# An antibody Fv against a CSD domain-containing protein from Rubrivirga

Target sequence: MIKGTITQFDARRGTGFVRHHRGDHGIPFSLRHAADHDLAHGDAVEFTVRGGKAGVAAHGVRRVRATS

Starting Fv sequence: VH: EVQLQQSGPELVKPGASVKMSCKASGYTFTDHWMHWVKQKPGQGLEWIGYIEPKNGNTKYNEKFKGKATLTSDKSSSTAYMELSSLTSEDSAVYYCARLGLDNYWGQGTLVTVSA VL: DIVMTQSPATLSVTPGDRVSLSCRASQSVEQGLHWYRQKSHESPRLLIKYTPILDSGIPSRFSGSGSGSDFTLSINSVEPEDVGVYYCQNTDQLPYTFGSGTKLEIK

Modelled complex:
């Protein structure tokens, strides 16, 4: 899974953007495809990237758990 | 249309410094990082580093620390790279590139270090 | 630093051949693996991003696959315009290293 941070989140729509922690671009995501549903702006997350008709989107978005 | 226009070729002597430019147009300069990549004649690509124009933060490949210095000017939408203490190993084409979901590359700046 | 190892160094093929180019990372780069083609005297061009996703405008004969540290770019029917040097790049961890390249040429 790619690591990143939620940079925008609209809780009413259930949509937002994640930024790869070493990249300069936001990747859109929807809670419909997220693994965690209590996500917020600034959360450290991991995700996969998939292509689609509207471009790339993040899937399986989940908060990064502390290691160990 | 996004364009990255790089400065012209440089012929320089060993021990000197050179500063090249990369002028961005067609997008909001401060919204995207600018990467720099080295390619020696007939050889592969080496990632040098990036600058975040919004805040001036940089990250360098350790191989290029002390050799390359990345800066930018928000008001002119221009990124710069300065190479110091030039040797023949610095003779290469240097690209600027915006490496996000969409990729845009400058045309390259040829640096030739010759005594 | 993550070392990106490409093989073979040179691949000579006949138009219409199916080819596979290998890229191996010294440690996992997850999905953060991009592929570029550089034609003679040109800047690199992004072909494939995040392992399997074709960049806009890239022909469907190109595909990418792989898992963690072992990646493949495939061309299912090589065309003459595919001649060039192909590079993989780690985009997951600093430094964002490129592979050594695979030169694709026509016999």
């Amino acid at each position: 899974m790619i690591k990143g941070t939620i940079t925008q989140f609209d809780a009413r729509r259930g949509t937002g953007f994640v930024r790869h922690h070493r990249g300069d671009h936001g990747i859109p995501f929807s809670l419909r495809h997220a693994a965690d549903h209590d996500l917020a702006h600034g959360d450290a997350v991991e995700f996969t990237v998939r292509g689609g008709k509207a471009g790339v989107a993040a899937h399986g978005v989940r908060r990064v758990r502390a290691t160990s | 249309e996004v364009q990255l226009q790089q400065s012209g070729p440089e012929l320089v002597k060993p021990g000197a410094s050179v500063k090249m430019s990369c002028k961005a147009s067609g997008y909001t300069f401060t919204d995207h990082w600018m990467h720099w990549v080295k390619q020696k004649p007939g050889q592969g690509l080496e990632w040098i580093g990036y600058i975040e124009p919004k805040n001036g933060n940089t990250k360098y490949n350790e191989k290029f620390k002390g050799k390359a210095t990345l800066t930018s000017d928000k008001s002119s939408s221009t990124a710069y790279m300065e190479l110091s203490s030039l040797t023949s190993e610095d003779s290469a084409v240097y690209y600027c590139a915006r490496l996000g979901l969409d990729n845009y590359w400058g045309q390259g700046t040829l640096v030739t270090v010759s005594a | 630093d993550i070392v990106m190892t490409q093989s073979p160094a040179t691949l000579s093929v006949t138009p219409g051949d199916r080819v596979s180019l290998s890229c191996r990372a010294s440690q996992s780069v997850e999905q953060g693996l991009h592929w570029y083609r550089q034609k003679s005297h040109e800047s690199p061009r992004l072909l494939i991003k995040y392992t399997p996703i074709l960049d806009s405008g890239i022909p469907s004969r190109f595909s990418g696959s792989g898992s963690g540290s072992d990646f493949t770019l495939s061309i299912n029917s090589v065309e003459p315009e595919d001649v060039g040097v192909y590079y993989c790049q780690n985009t997951d961890q600093l430094p964002y290293t490129f592979g050594s390249g695979t030169k694709l040429e026509i016999k």

The site on the target combines a loop, H21 through G26, with the N-terminal M1 and the strand residues I2, R19, H20, I27, P28, T48 through G51, and V56. Residues are numbered sequentially along each chain, and those of the antibody are marked VH or VL.

In the starting complex, VH W33, VL L94 and VL Y96 meet the target loop around R22, while VH L101 rests against target H25 and V56. VL Q31, Y50 and I53 gather around target V49. VL Y50 also hydrogen-bonds to target H25, and VL E30 to the backbone of target M1.

All structures and binding effects described here are computed, and none has been measured. Each mutant is made from, and compared with, the parent sequence, meaning the best design up to that point.

## VH G100→T

VH G100, in CDR-H3, only grazes target D24 and H25. With threonine in its place, the Fv is predicted to bind worse, and the mutation is dropped.

The mutant has no reliable modelled pose, so its contacts cannot be read. Glycine takes little room and allows backbone angles that a β-branched residue resists. Either property could matter so close to the target loop.

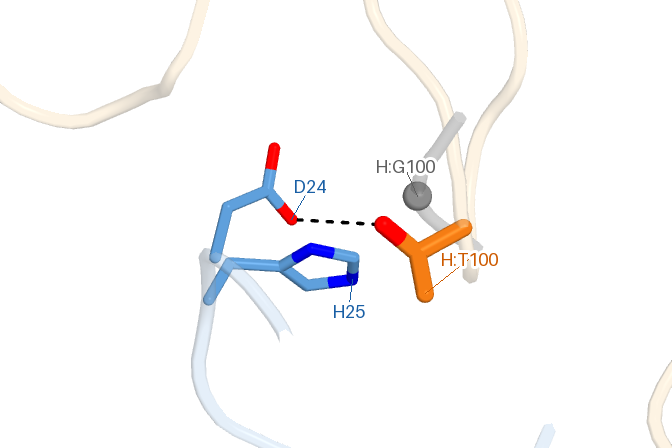
VH G100→T beside target D24 and H25, with the old side chain in gray, the new one in orange and target residues in blue. These views use one predicted model apiece and draw its polar contacts as dashes; the text counts only contacts that most of the models share.

## VH K54→E

This mutation reverses the charge of VH K54, a CDR-H2 residue with no lasting contact to the target. Predicted affinity falls, so the lysine stays.

The complex can no longer be modelled with confidence, and no lost contact accounts for the result. An effect on CDR-H2 shape or on longer-range electrostatics is possible.

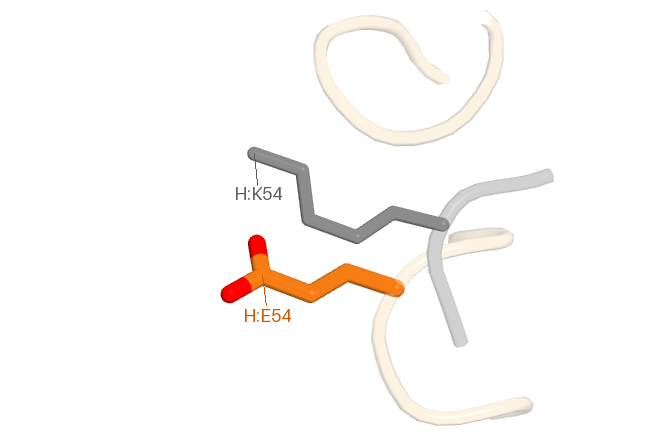
VH K54→E, with no target residue near enough to be drawn.

## VL G32→N

VL G32 lies in CDR-L1 and makes no steady contact with the target. Replacing it with asparagine is predicted to strengthen binding, and this mutant becomes the parent sequence.

The new side chain rests against target I2. Elsewhere, VL Y96 loses its packing against target R22. Asparagine probably fills space that glycine leaves empty: although its tip is polar, its carbon atoms and flat amide can lie against an aliphatic neighbour.

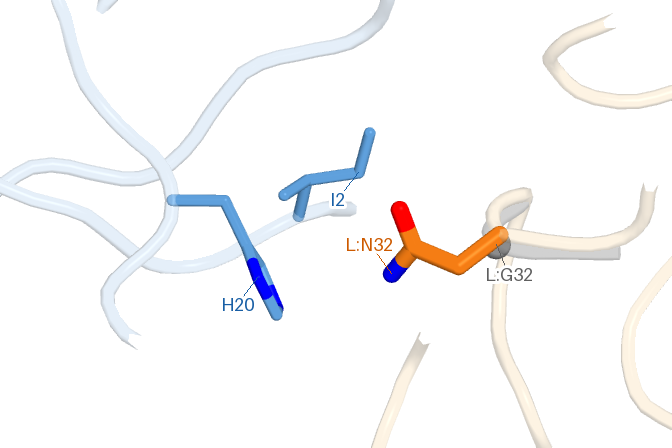
VL G32→N with target I2 and H20.

## VL I53→Y

VL I53, in CDR-L2, nestles against target V49, R50, G51 and V56. Tyrosine at this position is predicted to be harmful, and isoleucine is retained.

The tyrosine touches the same residues and adds hydrogen bonds to the backbone of target V49 and G51, but VL N32 loses its contact with target I2. The larger ring may shift the light chain enough to spoil the fit nearby. New hydrogen bonds need not bring a net gain, since their partners must first give up bonds to water.

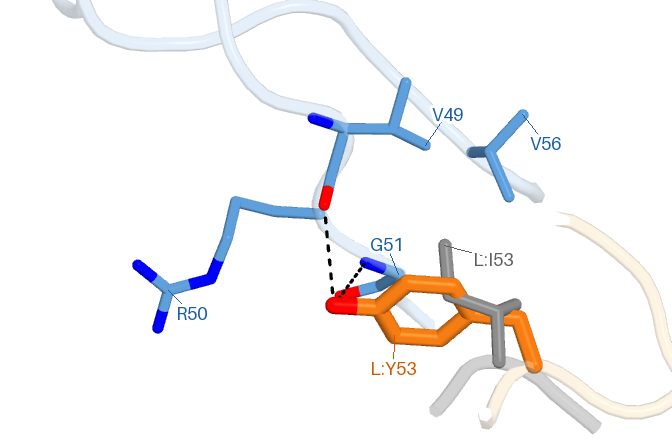
VL I53→Y with target V49, R50, G51 and V56.

## VH W33→D with VH G100→S

VH W33, in CDR-H1, lies across target R22, G23 and D24, with a backbone hydrogen bond to D24. Here it becomes aspartate, while VH G100, at the fringe of target D24 and H25, becomes serine. The double mutant is predicted to bind far worse, and neither mutation is kept.

No dependable pose emerges. Aspartate removes a broad aromatic surface and puts a negative charge near target D24, while serine may crowd the same spot as the earlier threonine. Their separate effects cannot be told from this mutant.

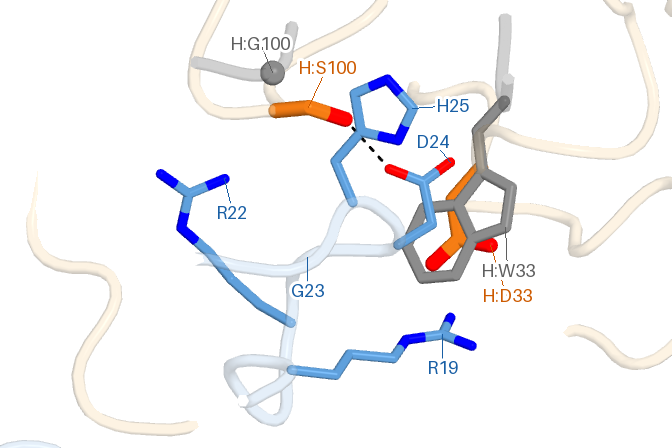
VH W33→D and VH G100→S with target R19, R22, G23, D24 and H25.

## VH D31→K

VH D31, in CDR-H1, makes only glancing contact with target D24. A switch to lysine is predicted to be harmless but no help, so the parent sequence stands.

Lysine finds no steady partner on the target. A positive charge might seem suited to the neighbourhood of target D24, but a flexible side chain at the rim can simply remain in solvent.

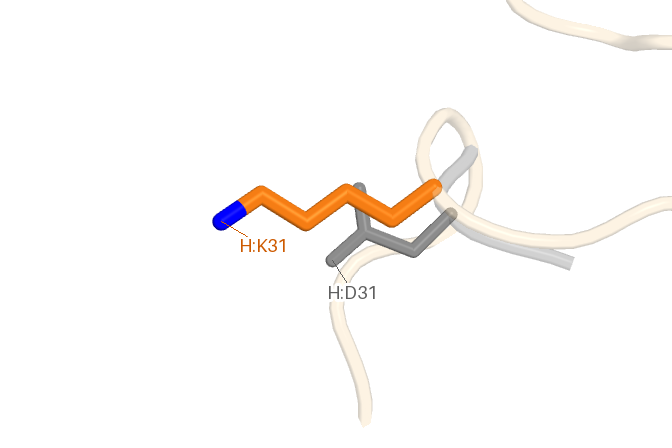
VH D31→K, with no target residue within drawing range.

## VH W33→F

Phenylalanine now replaces VH W33, the large ring that spans target R22, G23 and D24. Predicted affinity rises, and the mutation is carried forward.

The smaller ring lies against target D24 alone, and the backbone hydrogen bond is gone. However, VH H35 now touches target D24 and hydrogen-bonds to it, and VL Y50 gains contact with target I27. Trimming the ring seems to let the target loop settle where its aspartate can reach the histidine, while an aromatic face is preserved. The benefit may thus come largely through neighbouring residues.

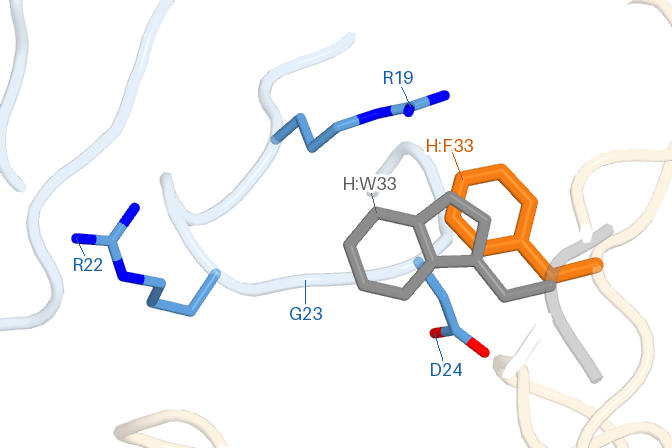
VH W33→F with target R19, R22, G23 and D24.

## VL N32→S

VL N32, which leans on target I2, is shortened to serine. This is predicted to weaken binding, and the parent sequence keeps its asparagine.

Serine only brushes target I2 and H20. VH L101 picks up a contact with target I27, but this does not appear to compensate. Glycine, serine and asparagine together suggest that the position benefits from a side chain long enough to reach target I2.

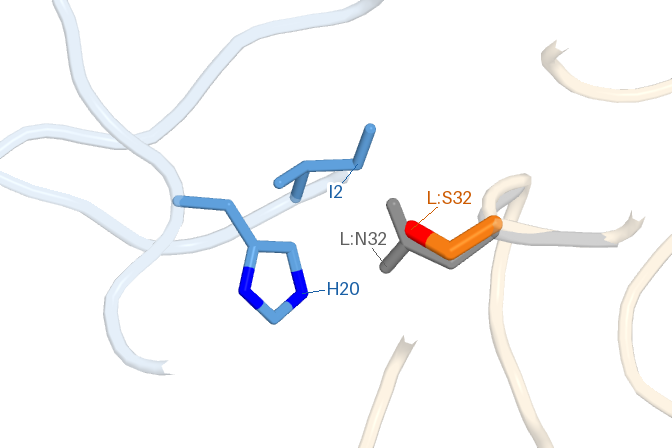
VL N32→S with target I2 and H20.

## VL L94→H

VL L94, in CDR-L3, sits against target R22. The mutant with histidine here is predicted to bind better and takes over as the parent sequence.

Histidine keeps that contact and adds a hydrogen bond to the backbone of target R22. Its flat ring can lie along an arginine side chain while offering a polar nitrogen, which leucine lacks. The gain probably reflects a bond added with no loss of packing, in contrast to VL I53→Y.

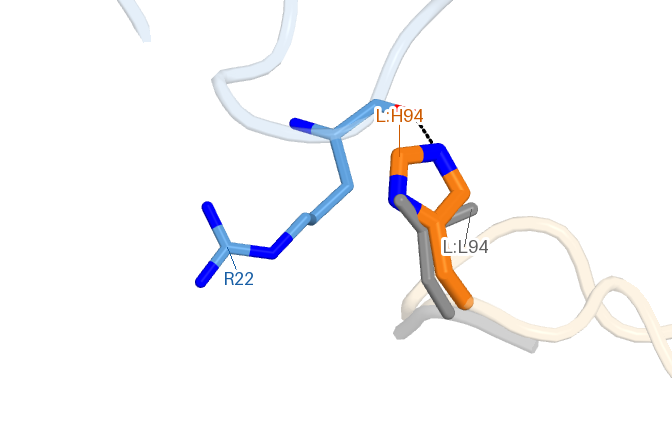
VL L94→H with target R22.

## VL L54→P

VL L54 follows I53 in CDR-L2 but has no persistent contact with the target. Proline leaves predicted affinity about the same and is not adopted.

It makes no steady contact either. Although proline restricts the backbone and removes an amide hydrogen, the loop apparently accommodates it without disturbing the interface.

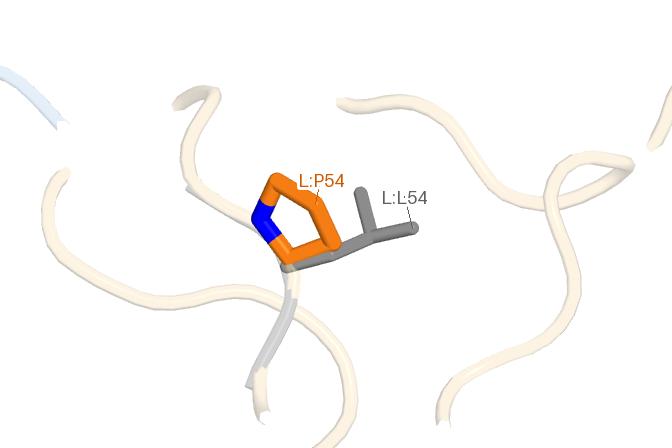
VL L54→P, with no target residue close enough to show.

## VL T51→I

VL T51, another CDR-L2 residue without a steady target partner, is exchanged for isoleucine. The predicted effect on binding is neutral, and threonine remains.

Isoleucine also stays clear of the target. Nearby, VL Y50 gains packing against target H25, while VL K49 loses its contact with target V56. These shifts may roughly cancel.

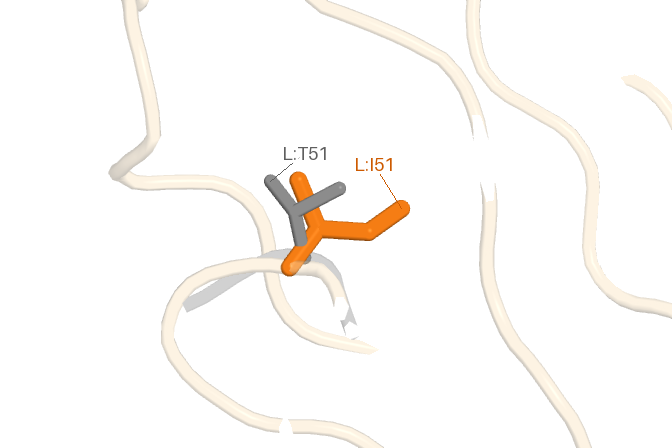
VL T51→I, with no target residue near enough to appear.

## VH L101→F with VL D92→A

In the parent sequence, VH L101 in CDR-H3 fits against target H25 and V56, and VL D92 in CDR-L3 hydrogen-bonds to target H20. They become phenylalanine and alanine, respectively. Together these mutations are predicted to be very harmful, and both are discarded.

The mutant cannot be placed on the target with any certainty. Phenylalanine may be too bulky for the leucine's niche, and alanine has no side-chain group to bond with target H20. Either change, or both, could be responsible.

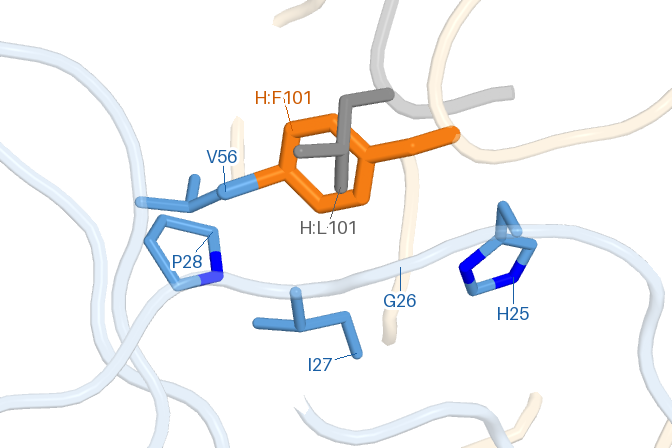
VH L101→F with target H25, G26, I27, P28 and V56.

## VH D31→S

By this stage VH D31 has no regular contact with the target. With serine here, binding is predicted to be essentially unchanged, and the parent sequence is left as it is.

Serine gains no partner. Acidic, basic and small neutral side chains have all behaved alike at this position, which suggests that it lies outside the working interface.

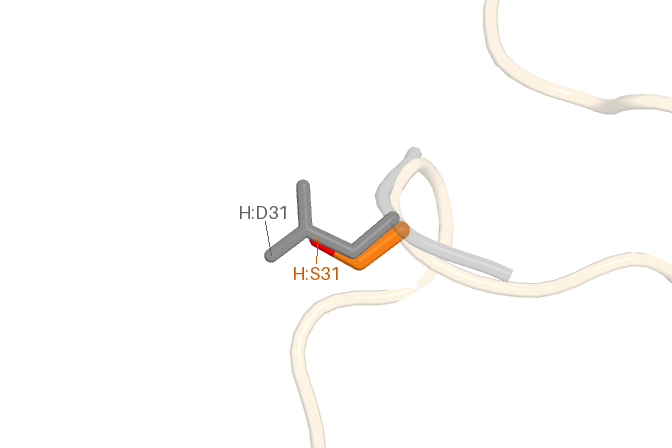
VH D31→S, with no target residue in range to be drawn.

## VH L101→V

VH L101, the contact for target H25 and V56, is now changed on its own to valine. Predicted affinity falls sharply, so leucine is kept.

Valine still touches both residues, and VL Q93 gains contact with target R22. However, VL Y50 loses target I2, and the hydrogen bond from VL D92 to target H20 disappears. A shorter, β-branched side chain may make the Fv sit differently to reach the same patch, pulling light-chain contacts out of register. Even a conservative mutation can have consequences well beyond its own position.

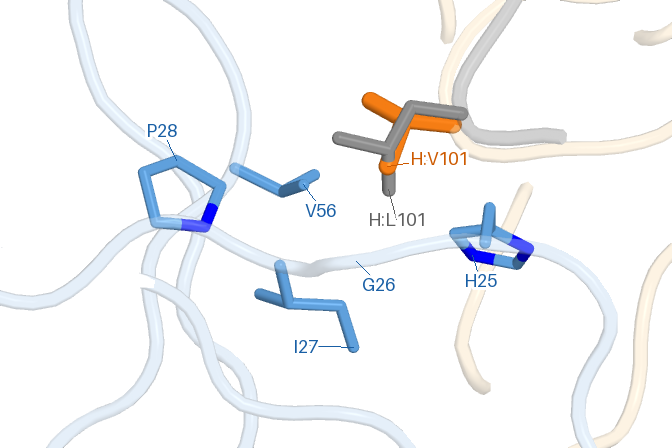
VH L101→V with target H25, G26, I27, P28 and V56.

## VL K49→F

VL K49 is a framework residue just before CDR-L2, and it lies against target V56. Phenylalanine here is predicted to weaken binding greatly and is not carried forward.

The modelled complex is too uncertain to show new contacts. A hydrophobic ring might seem a natural partner for valine, but lysine offers a slender, flexible carbon chain whose charged end can reach water. A rigid ring may not fit the same space.

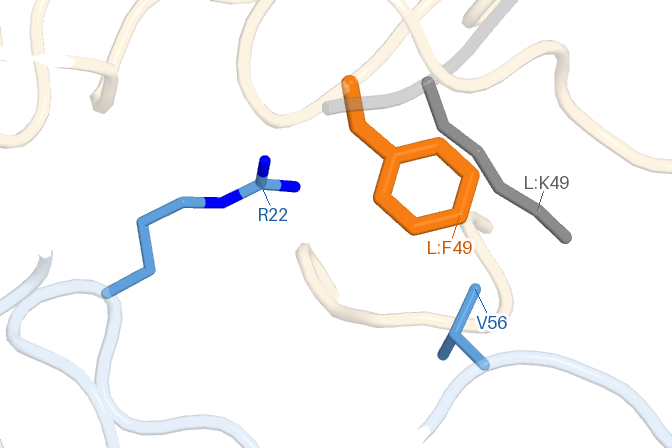
VL K49→F with target R22 and V56.

## VL P52→S with VL Q93→E

VL P52, in CDR-L2, has no steady target contact, and VL Q93, in CDR-L3, only skims target R22. They become serine and glutamate, respectively. The pair is predicted to be helpful, and both mutations enter the parent sequence.

VL E93 forms a salt bridge with target R22, whereas VL S52 remains out of contact. VL Q31 loses its packing against target I2. The salt bridge is the most evident explanation, because glutamate keeps the reach of glutamine and adds a charge complementary to arginine. Neither mutation is tested alone, however, and serine could contribute by relaxing CDR-L2.

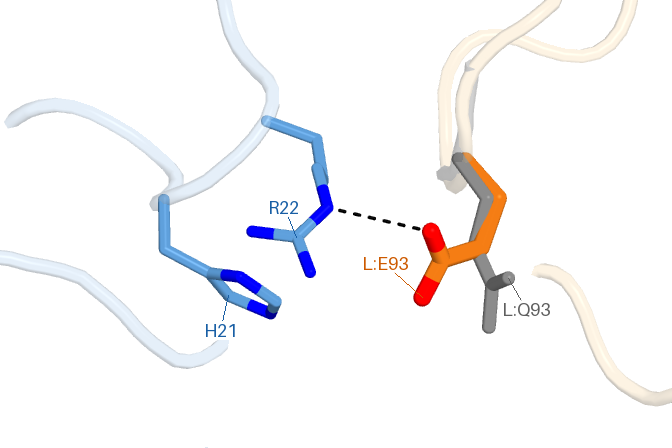
VL Q93→E with target H21 and R22.

## The final design and what the target favors

The best design overall carries VH W33→F together with VL G32→N, P52→S, Q93→E and L94→H. It is predicted to bind far better than the starting Fv, and its interface is modelled with confidence.

Final Fv sequence: VH: EVQLQQSGPELVKPGASVKMSCKASGYTFTDHFMHWVKQKPGQGLEWIGYIEPKNGNTKYNEKFKGKATLTSDKSSSTAYMELSSLTSEDSAVYYCARLGLDNYWGQGTLVTVSA VL: DIVMTQSPATLSVTPGDRVSLSCRASQSVEQNLHWYRQKSHESPRLLIKYTSILDSGIPSRFSGSGSGSDFTLSINSVEPEDVGVYYCQNTDEHPYTFGSGTKLEIK

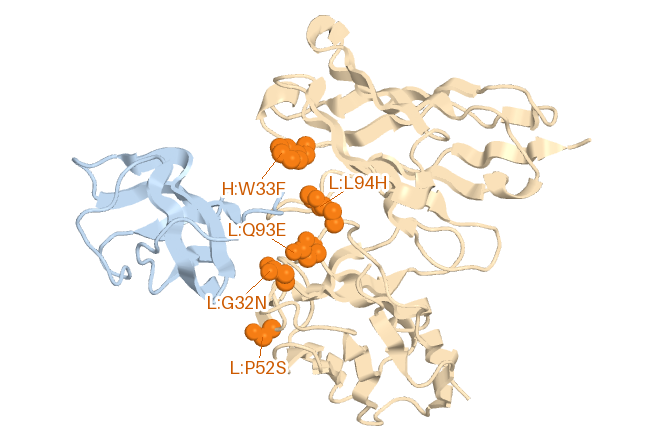
The whole final complex, with the target in pale blue, the Fv in pale orange and side chains that differ from the start as orange spheres.

Along the target loop, the predictions favor polar partners supported by rings. VL E93 pairs with the charge of target R22, VL H94 and Y96 bond to its backbone, and VL D92 bonds to target H20. Target D24 is best served by a modest aromatic ring at VH 33, with VH H35 as its hydrogen-bond partner.

Around target H25, V49 and V56, they favor exact shape: leucine at VH 101, isoleucine at VL 53 and lysine at VL 49. VL Y50 bonds to target H25 and touches I27 and V49, while VL E30 and Q31 hold the backbone of target M1 and V49, respectively. Asparagine is preferred at VL 32, although its contact with target I2 is not among the steady ones in the final model.

The predictions argue against aromatic rings at VL 49 or 53, a shorter branch at VH 101, threonine for VH G100 and glutamate for VH K54. The substitutions tried at VH 31, VL 51 and VL 54 make little predicted difference. Overall, the computed gains come with modest changes beside the target loop and I2, while the close fit around target V56 appears best left intact.